An arginine at the start of a helix was the most distinctive residue of this site on a LysR family transcriptional regulator from Gammaproteobacteria. Serines flanked it, and beyond them an alanine, a leucine and a loop proline formed a nonpolar patch. The binder was a nanobody, numbered here sequentially rather than by an antibody scheme.

Target: MSAARRTRPVDLSAWGDEPPRWIRLLAAEVEASNRTEAGKRIGMSRSAVSLALANRYPSPSTGGIEQRVIDALDGRECPAQGKRISAEACHEFRHRPAPTHNPMAMRAWRICQGCPHNPQGGDQ

Starting nanobody: QVQLVESGGGLVQAGGSLRLSCAASGNYSDDSIVGWYRQTPGSQRELVATIEVNRYGYAGNTNYVDSVKGRFTISGDNAKNTVYLQMSSLKPEDTAVYYCNLLDYDDDDDRFYDYWGQGTQVTVSS

Predicted complex (target, then binder):
Amino acid sequence: MSAARRTRPVDLSAWGDEPPRWIRLLAAEVEASNRTEAGKRIGMSRSAVSLALANRYPSPSTGGIEQRVIDALDGRECPAQGKRISAEACHEFRHRPAPTHNPMAMRAWRICQGCPHNPQGGDQ
Amino acid sequence: QVQLVESGGGLVQAGGSLRLSCAASGNYSDDSIVGWYRQTPGSQRELVATIEVNRYGYAGNTNYVDSVKGRFTISGDNAKNTVYLQMSSLKPEDTAVYYCNLLDYDDDDDRFYDYWGQGTQVTVSS
């Protein structure tokens, strides 16, 4: 708890008492690196990162930049696919029906059903 | 000090097209966000479109309000320090004064810089 926030805390007060999760993810990436490197990872310019954190990004809605932040920073290691995938990809895979006609796909599906990221899984 | 000069406004019939230009001069950081806003009398200035720009030449992300999606396109030409708003399928509701805005954040002094042009009138007749 103590070490991560001491060096360069990002001020999120413009977002109020409970900043959105995507903002907290963006702030954590900036704190672990800097605005330029966080921006490169997400596909946003340095100024765009700074404006988003200040709740001043000039957009009619934040859905687009929110999704870019989520896709880049809320990734998870997928044991079924053997690589890191987005939360959206994970959601899609864990909701597919069992592919009983394809043994390789069926093996991946079973791995996904037992994955920590799949709350619906377990005994299937 | 950054100066923004808009041009390209005018009178056009409904269904027509116009291209607005916003030329920037002066000192600003290596990247910024340029936007087009519009305002009718008695209303607040509203966002139309934005583009992330930088001096190193990569095209940045763009955003549009729903009412102009598919009809307006924002783009940049870094060689000319100019941002364009291509407006197509214009409607009488698009009639407004259009303002260019440059918004920049300077990490060194922890400050936002907010620059506006003088505006250009777009009038769409039915």

Every judgment of binding came from a predicted score for the interface, and the structures too were computed, not measured. Initially, the nanobody's D31 and D107 formed salt bridges with target R46, while its I33, L103 and F112 gathered around target L51. Each mutant was built on the best design so far, and all mutations were in the nanobody.

L103F enlarged a CDR3 leucine that lay against target L51 and P58. The modelled interaction hardly changed. The phenylalanine touched only L51, its bulk apparently adding nothing, and the leucine stayed.

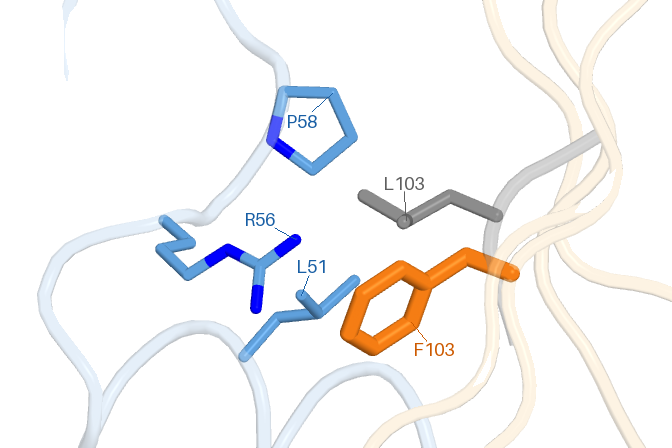
L103F beside target L51, R56 and P58, with the old side chain gray, the new one orange and target residues blue. Dashes in these pictures mark polar contacts in a single prediction; the text counts only contacts that most of the models share.

D31Y replaced the CDR1 aspartate that paired with target R46 and hydrogen-bonded to S47 and the backbone of both. The mutant underperformed in silico and could not be placed reliably. A carboxylate suits the exposed amides at a helix's start, and tyrosine probably could not fill that role.

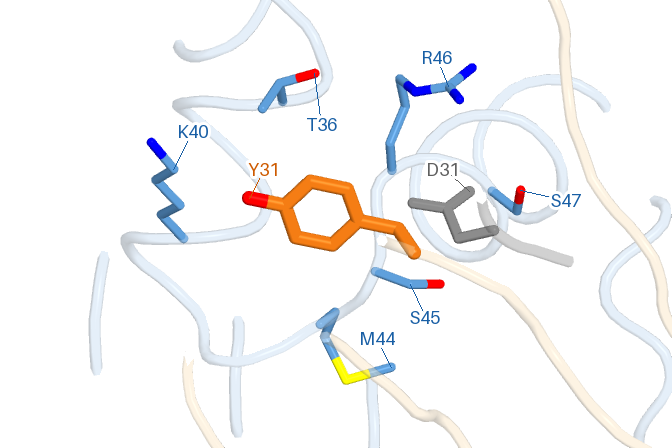
D31Y with target S45, R46 and S47.

F112I exchanged a CDR3 ring spanning target S50, L51, A54 and R56 for a branched chain. It was superior by the score and was carried forward. The isoleucine kept L51 and R56, and a backbone hydrogen bond to target S47 passed from nanobody D31 to Y105. The smaller residue may have let CDR3 settle better against the helix.

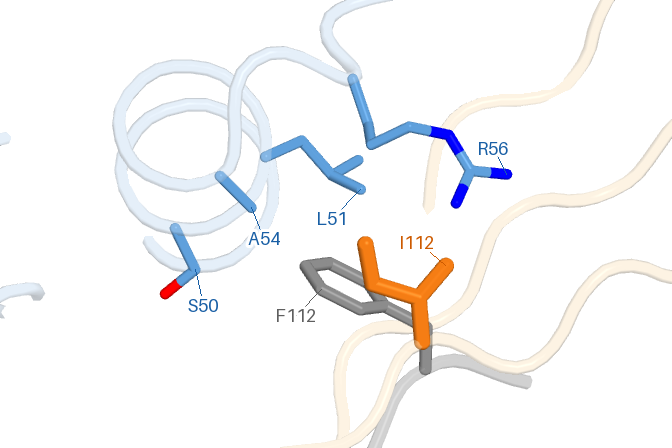
F112I with target S50, L51, A54 and R56.

L103P, Y105L and D114N came together in CDR3. L103 had covered target L51 and P58, Y105 had touched target S50 and bonded through its backbone to R46 and S47, and D114 had paired with target R56. The modelled interaction became far weaker. P103 kept only L51, L105 lay on S47, S50 and L51, and N114 just grazed R56. The lost salt bridge or a proline-distorted loop could have been responsible.

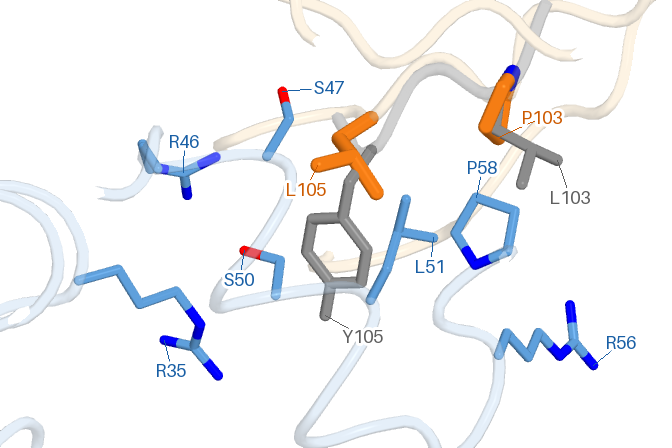
Y105L and L103P with target S47, S50, L51 and P58.

T50F, L103Y and Y105D revisited those leucine and tyrosine contacts and changed a CDR2 threonine bonded to the backbone of target P58. This mutant was far inferior by the score. On the target, F50 met Y57, P58 and S59, Y103 met L51, and D105 paired with R46 and bonded to S47 and S50. These contacts perhaps failed to repay the lost backbone bonds, though no single mutation could be blamed.

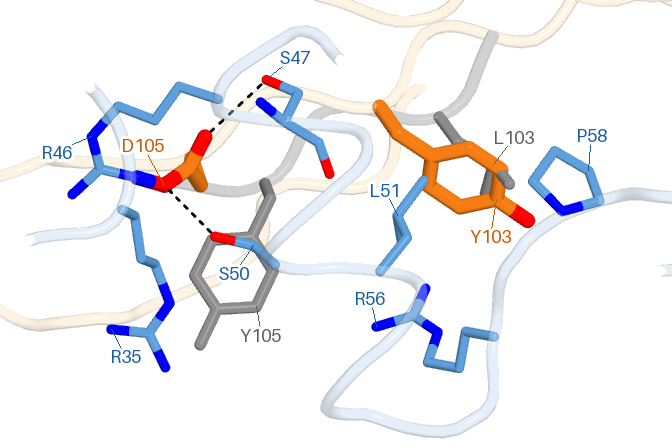
Y105D and L103Y with target R46, S47, S50 and L51.

N54P altered a CDR2 asparagine with no consistent target contact. The score stayed about level, and the mutation was set aside. The proline only brushed target S45, suggesting a tolerant position at the rim.

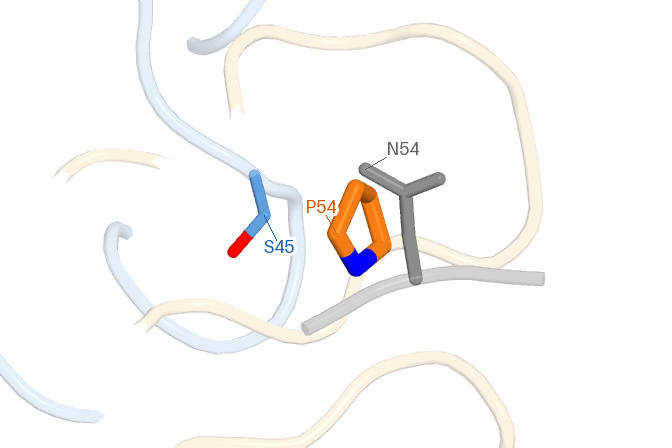
N54P beside target S45.

Y105Q changed only the tyrosine that rested on target S50 and bonded through its backbone to R46 and S47. It underperformed by a wide margin in silico, leaving no trustworthy binding geometry. Glutamine has the same backbone groups, so its flexible polar side chain may have upset the loop indirectly.

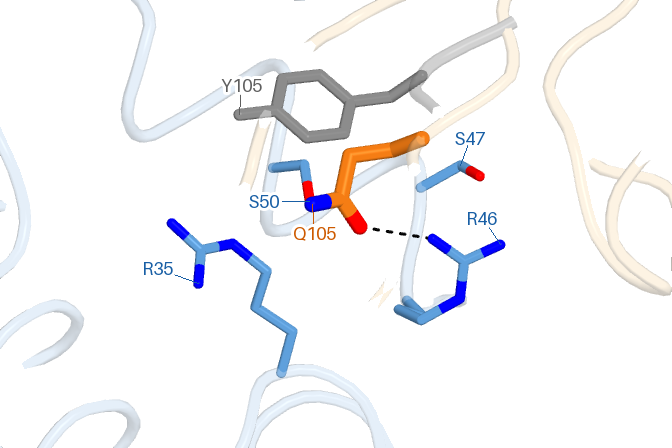
Y105Q with target R35, R46, S47 and S50.

S32V and E52N were combined with Y105D at that same tyrosine. S32 had grazed target S47, while E52 had touched target A48 and bonded to Y57 and the S45 backbone. The modelled interaction weakened greatly, and no dependable pose emerged. Polar replacements at 105 looked increasingly suspect, but the other mutations could have contributed.

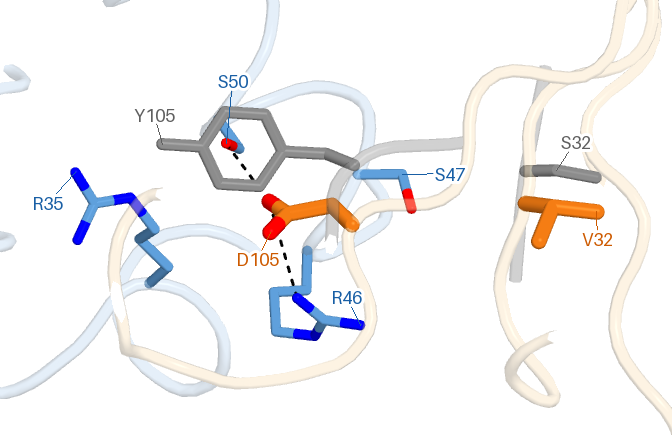
Y105D and S32V with target R35, R46, S47 and S50.

S29I removed a CDR1 hydroxyl that hydrogen-bonded to target R46. The result was inferior by the score. The isoleucine found no lasting partner and, among other shifts, nanobody N63 lost its bond to target Y57. A nonpolar group was probably ill suited to this charged edge.

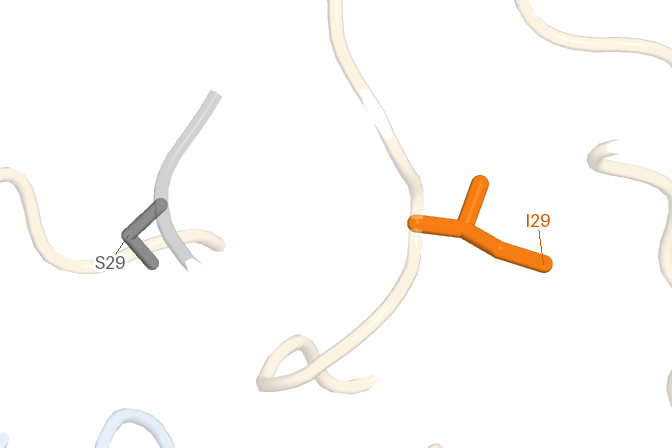
S29I, with the old binder laid onto the new pose.

L103M, D107E and I112R changed the leucine on target L51 and P58, the aspartate paired with R46, and the isoleucine on L51 and R56. Together they underperformed in silico. M103 kept only L51, and E107 reached target N34, R35 and T36 but lost the salt bridge. R112 bonded to target S50 while bringing its positive charge near R56. Poorer charge matching was a plausible cause.

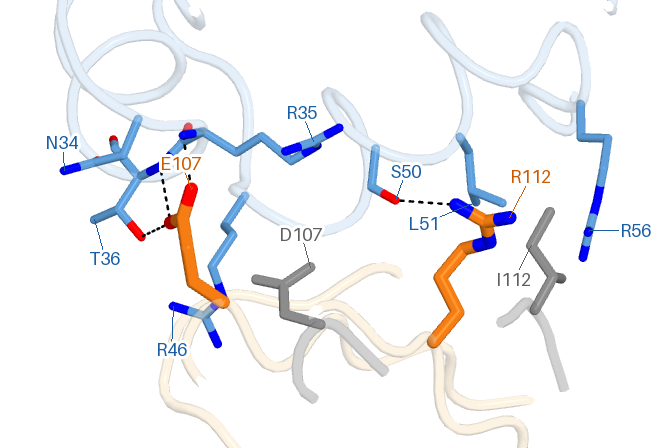
D107E and I112R with target R35, T36, R46, S50 and R56.

E52D, N54P and D104R involved the glutamate on target S45, A48 and Y57, the asparagine at the rim, and an aspartate that skimmed target S47. The modelled interaction grew stronger, and all three joined F112I in the best design so far. D52 bonded to both the backbone and side chain of target S45, whereas P54 and R104 scarcely reached the target. Nanobody Y58 and Y105 also gained contact with target G43 and R35, respectively. The shorter acid offered a tempting explanation, but it was never tested alone.

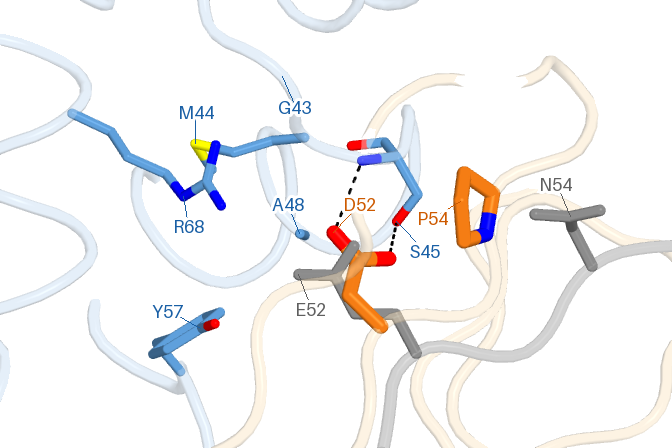
E52D and N54P with target S45, A48 and Y57.

G57K added a side chain at a CDR2 glycine that had no regular contact. It proved neither superior nor inferior by the score and was not kept. The lysine approached target R68, while nanobody Y56 bonded to the target backbone at G39, K40 and M44. Repulsion and new bonds may have cancelled out.

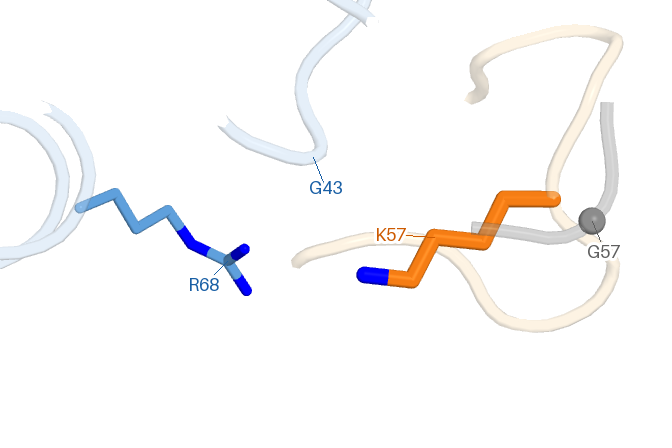
G57K with target G43 and R68.

Y105A truncated the tyrosine, which by then lay across target R35, R46, S47 and S50. Performance in silico was essentially unchanged, and the tyrosine stayed. Alanine preserved the backbone bonds to R46 and S47, and nanobody D110 gained a salt bridge with R35. The main chain thus seemed to matter more than the ring, although glutamine had been tried in an earlier background.

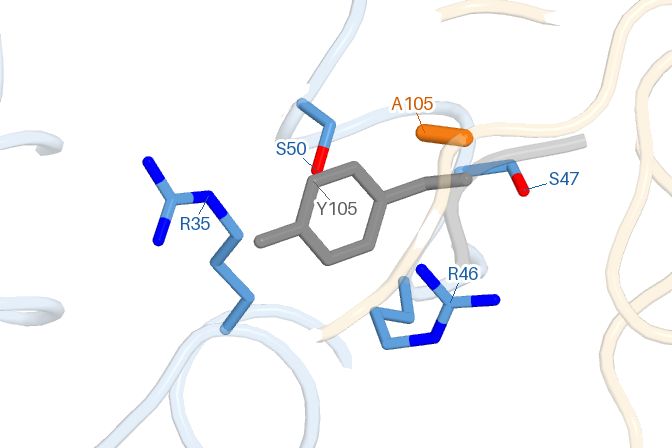
Y105A with target R35, R46, S47 and S50.

Y56D put an acid in place of a CDR2 tyrosine that leaned on target K40. The modelled interaction weakened. The aspartate made no stable contact despite the opposite charge, and nanobody Y58 and I112 lost target G43 and S50, respectively. The ring's reach and packing were presumably worth more than a potential ion pair.

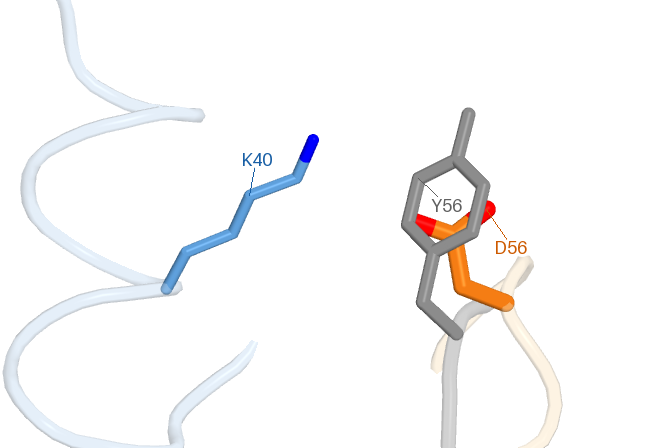
Y56D beside target K40.

I33V trimmed a CDR1 isoleucine set among target A48, L51, Y57 and P58. It outperformed the best design so far in silico and was retained. Valine gave up Y57, kept the rest and added S47, perhaps because a shorter side chain let the helix sit closer.

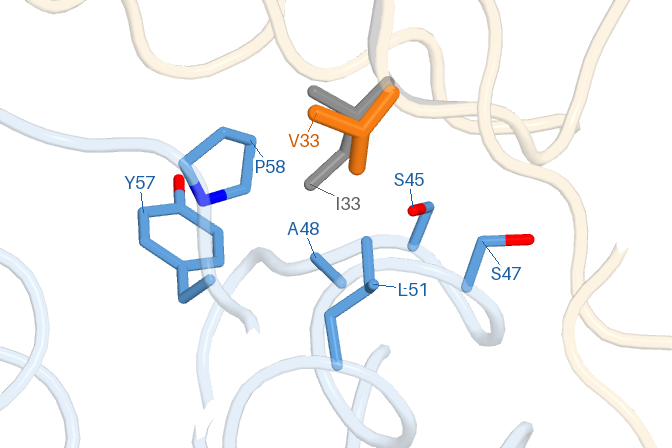
I33V with target S47, A48, L51, Y57 and P58.

V53I lengthened a CDR2 valine in marginal contact with target S45. The score barely moved, so valine remained. Isoleucine was just as peripheral, its extra carbon apparently finding little to cover.

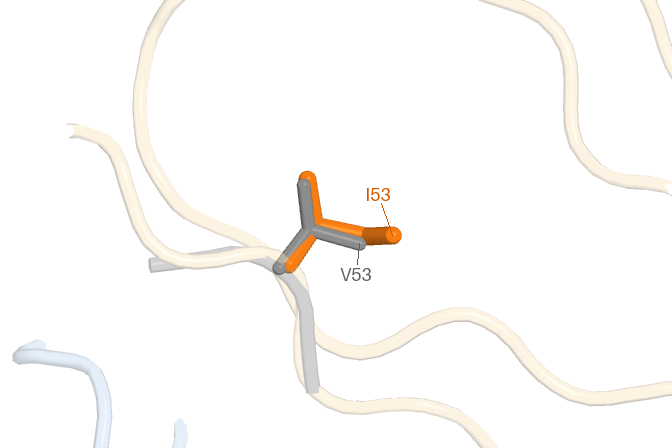
V53I in close-up.

R55Y, G57K and Y105A changed an arginine near target R46, the glycine without a partner, and the tyrosine over target R35, R46, S47 and S50. The modelled interaction was about as strong as before, and none was adopted. Y55 made no persistent contact, K57 neared target R68, and A105 kept a backbone bond to target S47. One repulsion may simply have replaced another.

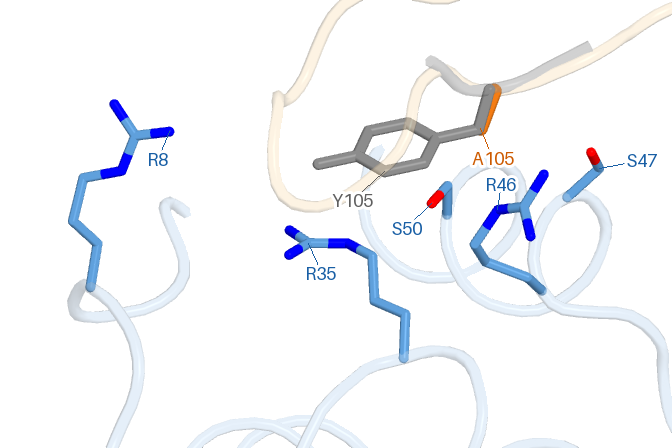
Y105A with target R8, R35, R46, S47 and S50.

The best design overall carried I33V, E52D, N54P, D104R and F112I. It was far superior to the start by the score, although its interface was predicted with only moderate confidence.

Final nanobody: QVQLVESGGGLVQAGGSLRLSCAASGNYSDDSVVGWYRQTPGSQRELVATIDVPRYGYAGNTNYVDSVKGRFTISGDNAKNTVYLQMSSLKPEDTAVYYCNLLRYDDDDDRIYDYWGQGTQVTVSS

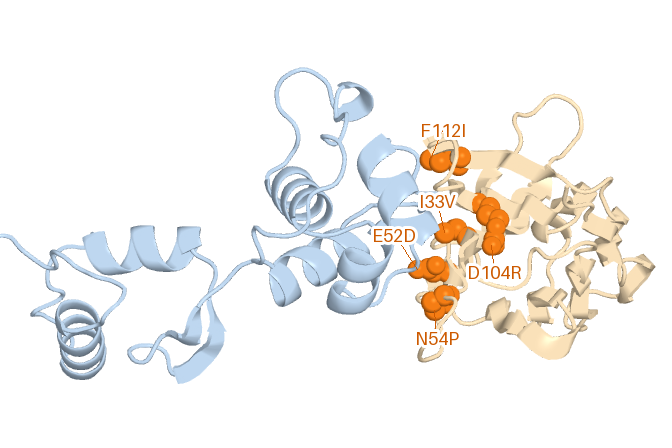
The whole final complex, with the target pale blue, the binder pale orange and side chains that differ from the start as orange spheres.

The predictions favored a binder that met the start of the target helix with short acids: D31 and D107 at target R46, and D52 at target S45, with D114 pairing with target R56 farther along. Of these, only D31 was tested alone. Around target L51 and P58 they favored modest aliphatic side chains, the nanobody's V33, L103 and I112, and extra bulk brought no gain. Nanobody position 105 appeared to need its backbone against target S47, which tyrosine and alanine both allowed.

The predictions argued against tyrosine at nanobody position 31, isoleucine for the serine at 29, aspartate for the ring at 56, and glutamine at 105. Less certainly, because they came with other mutations, they also disfavored aspartate at 105, proline at 103, and a positive charge at 112 beside target R56.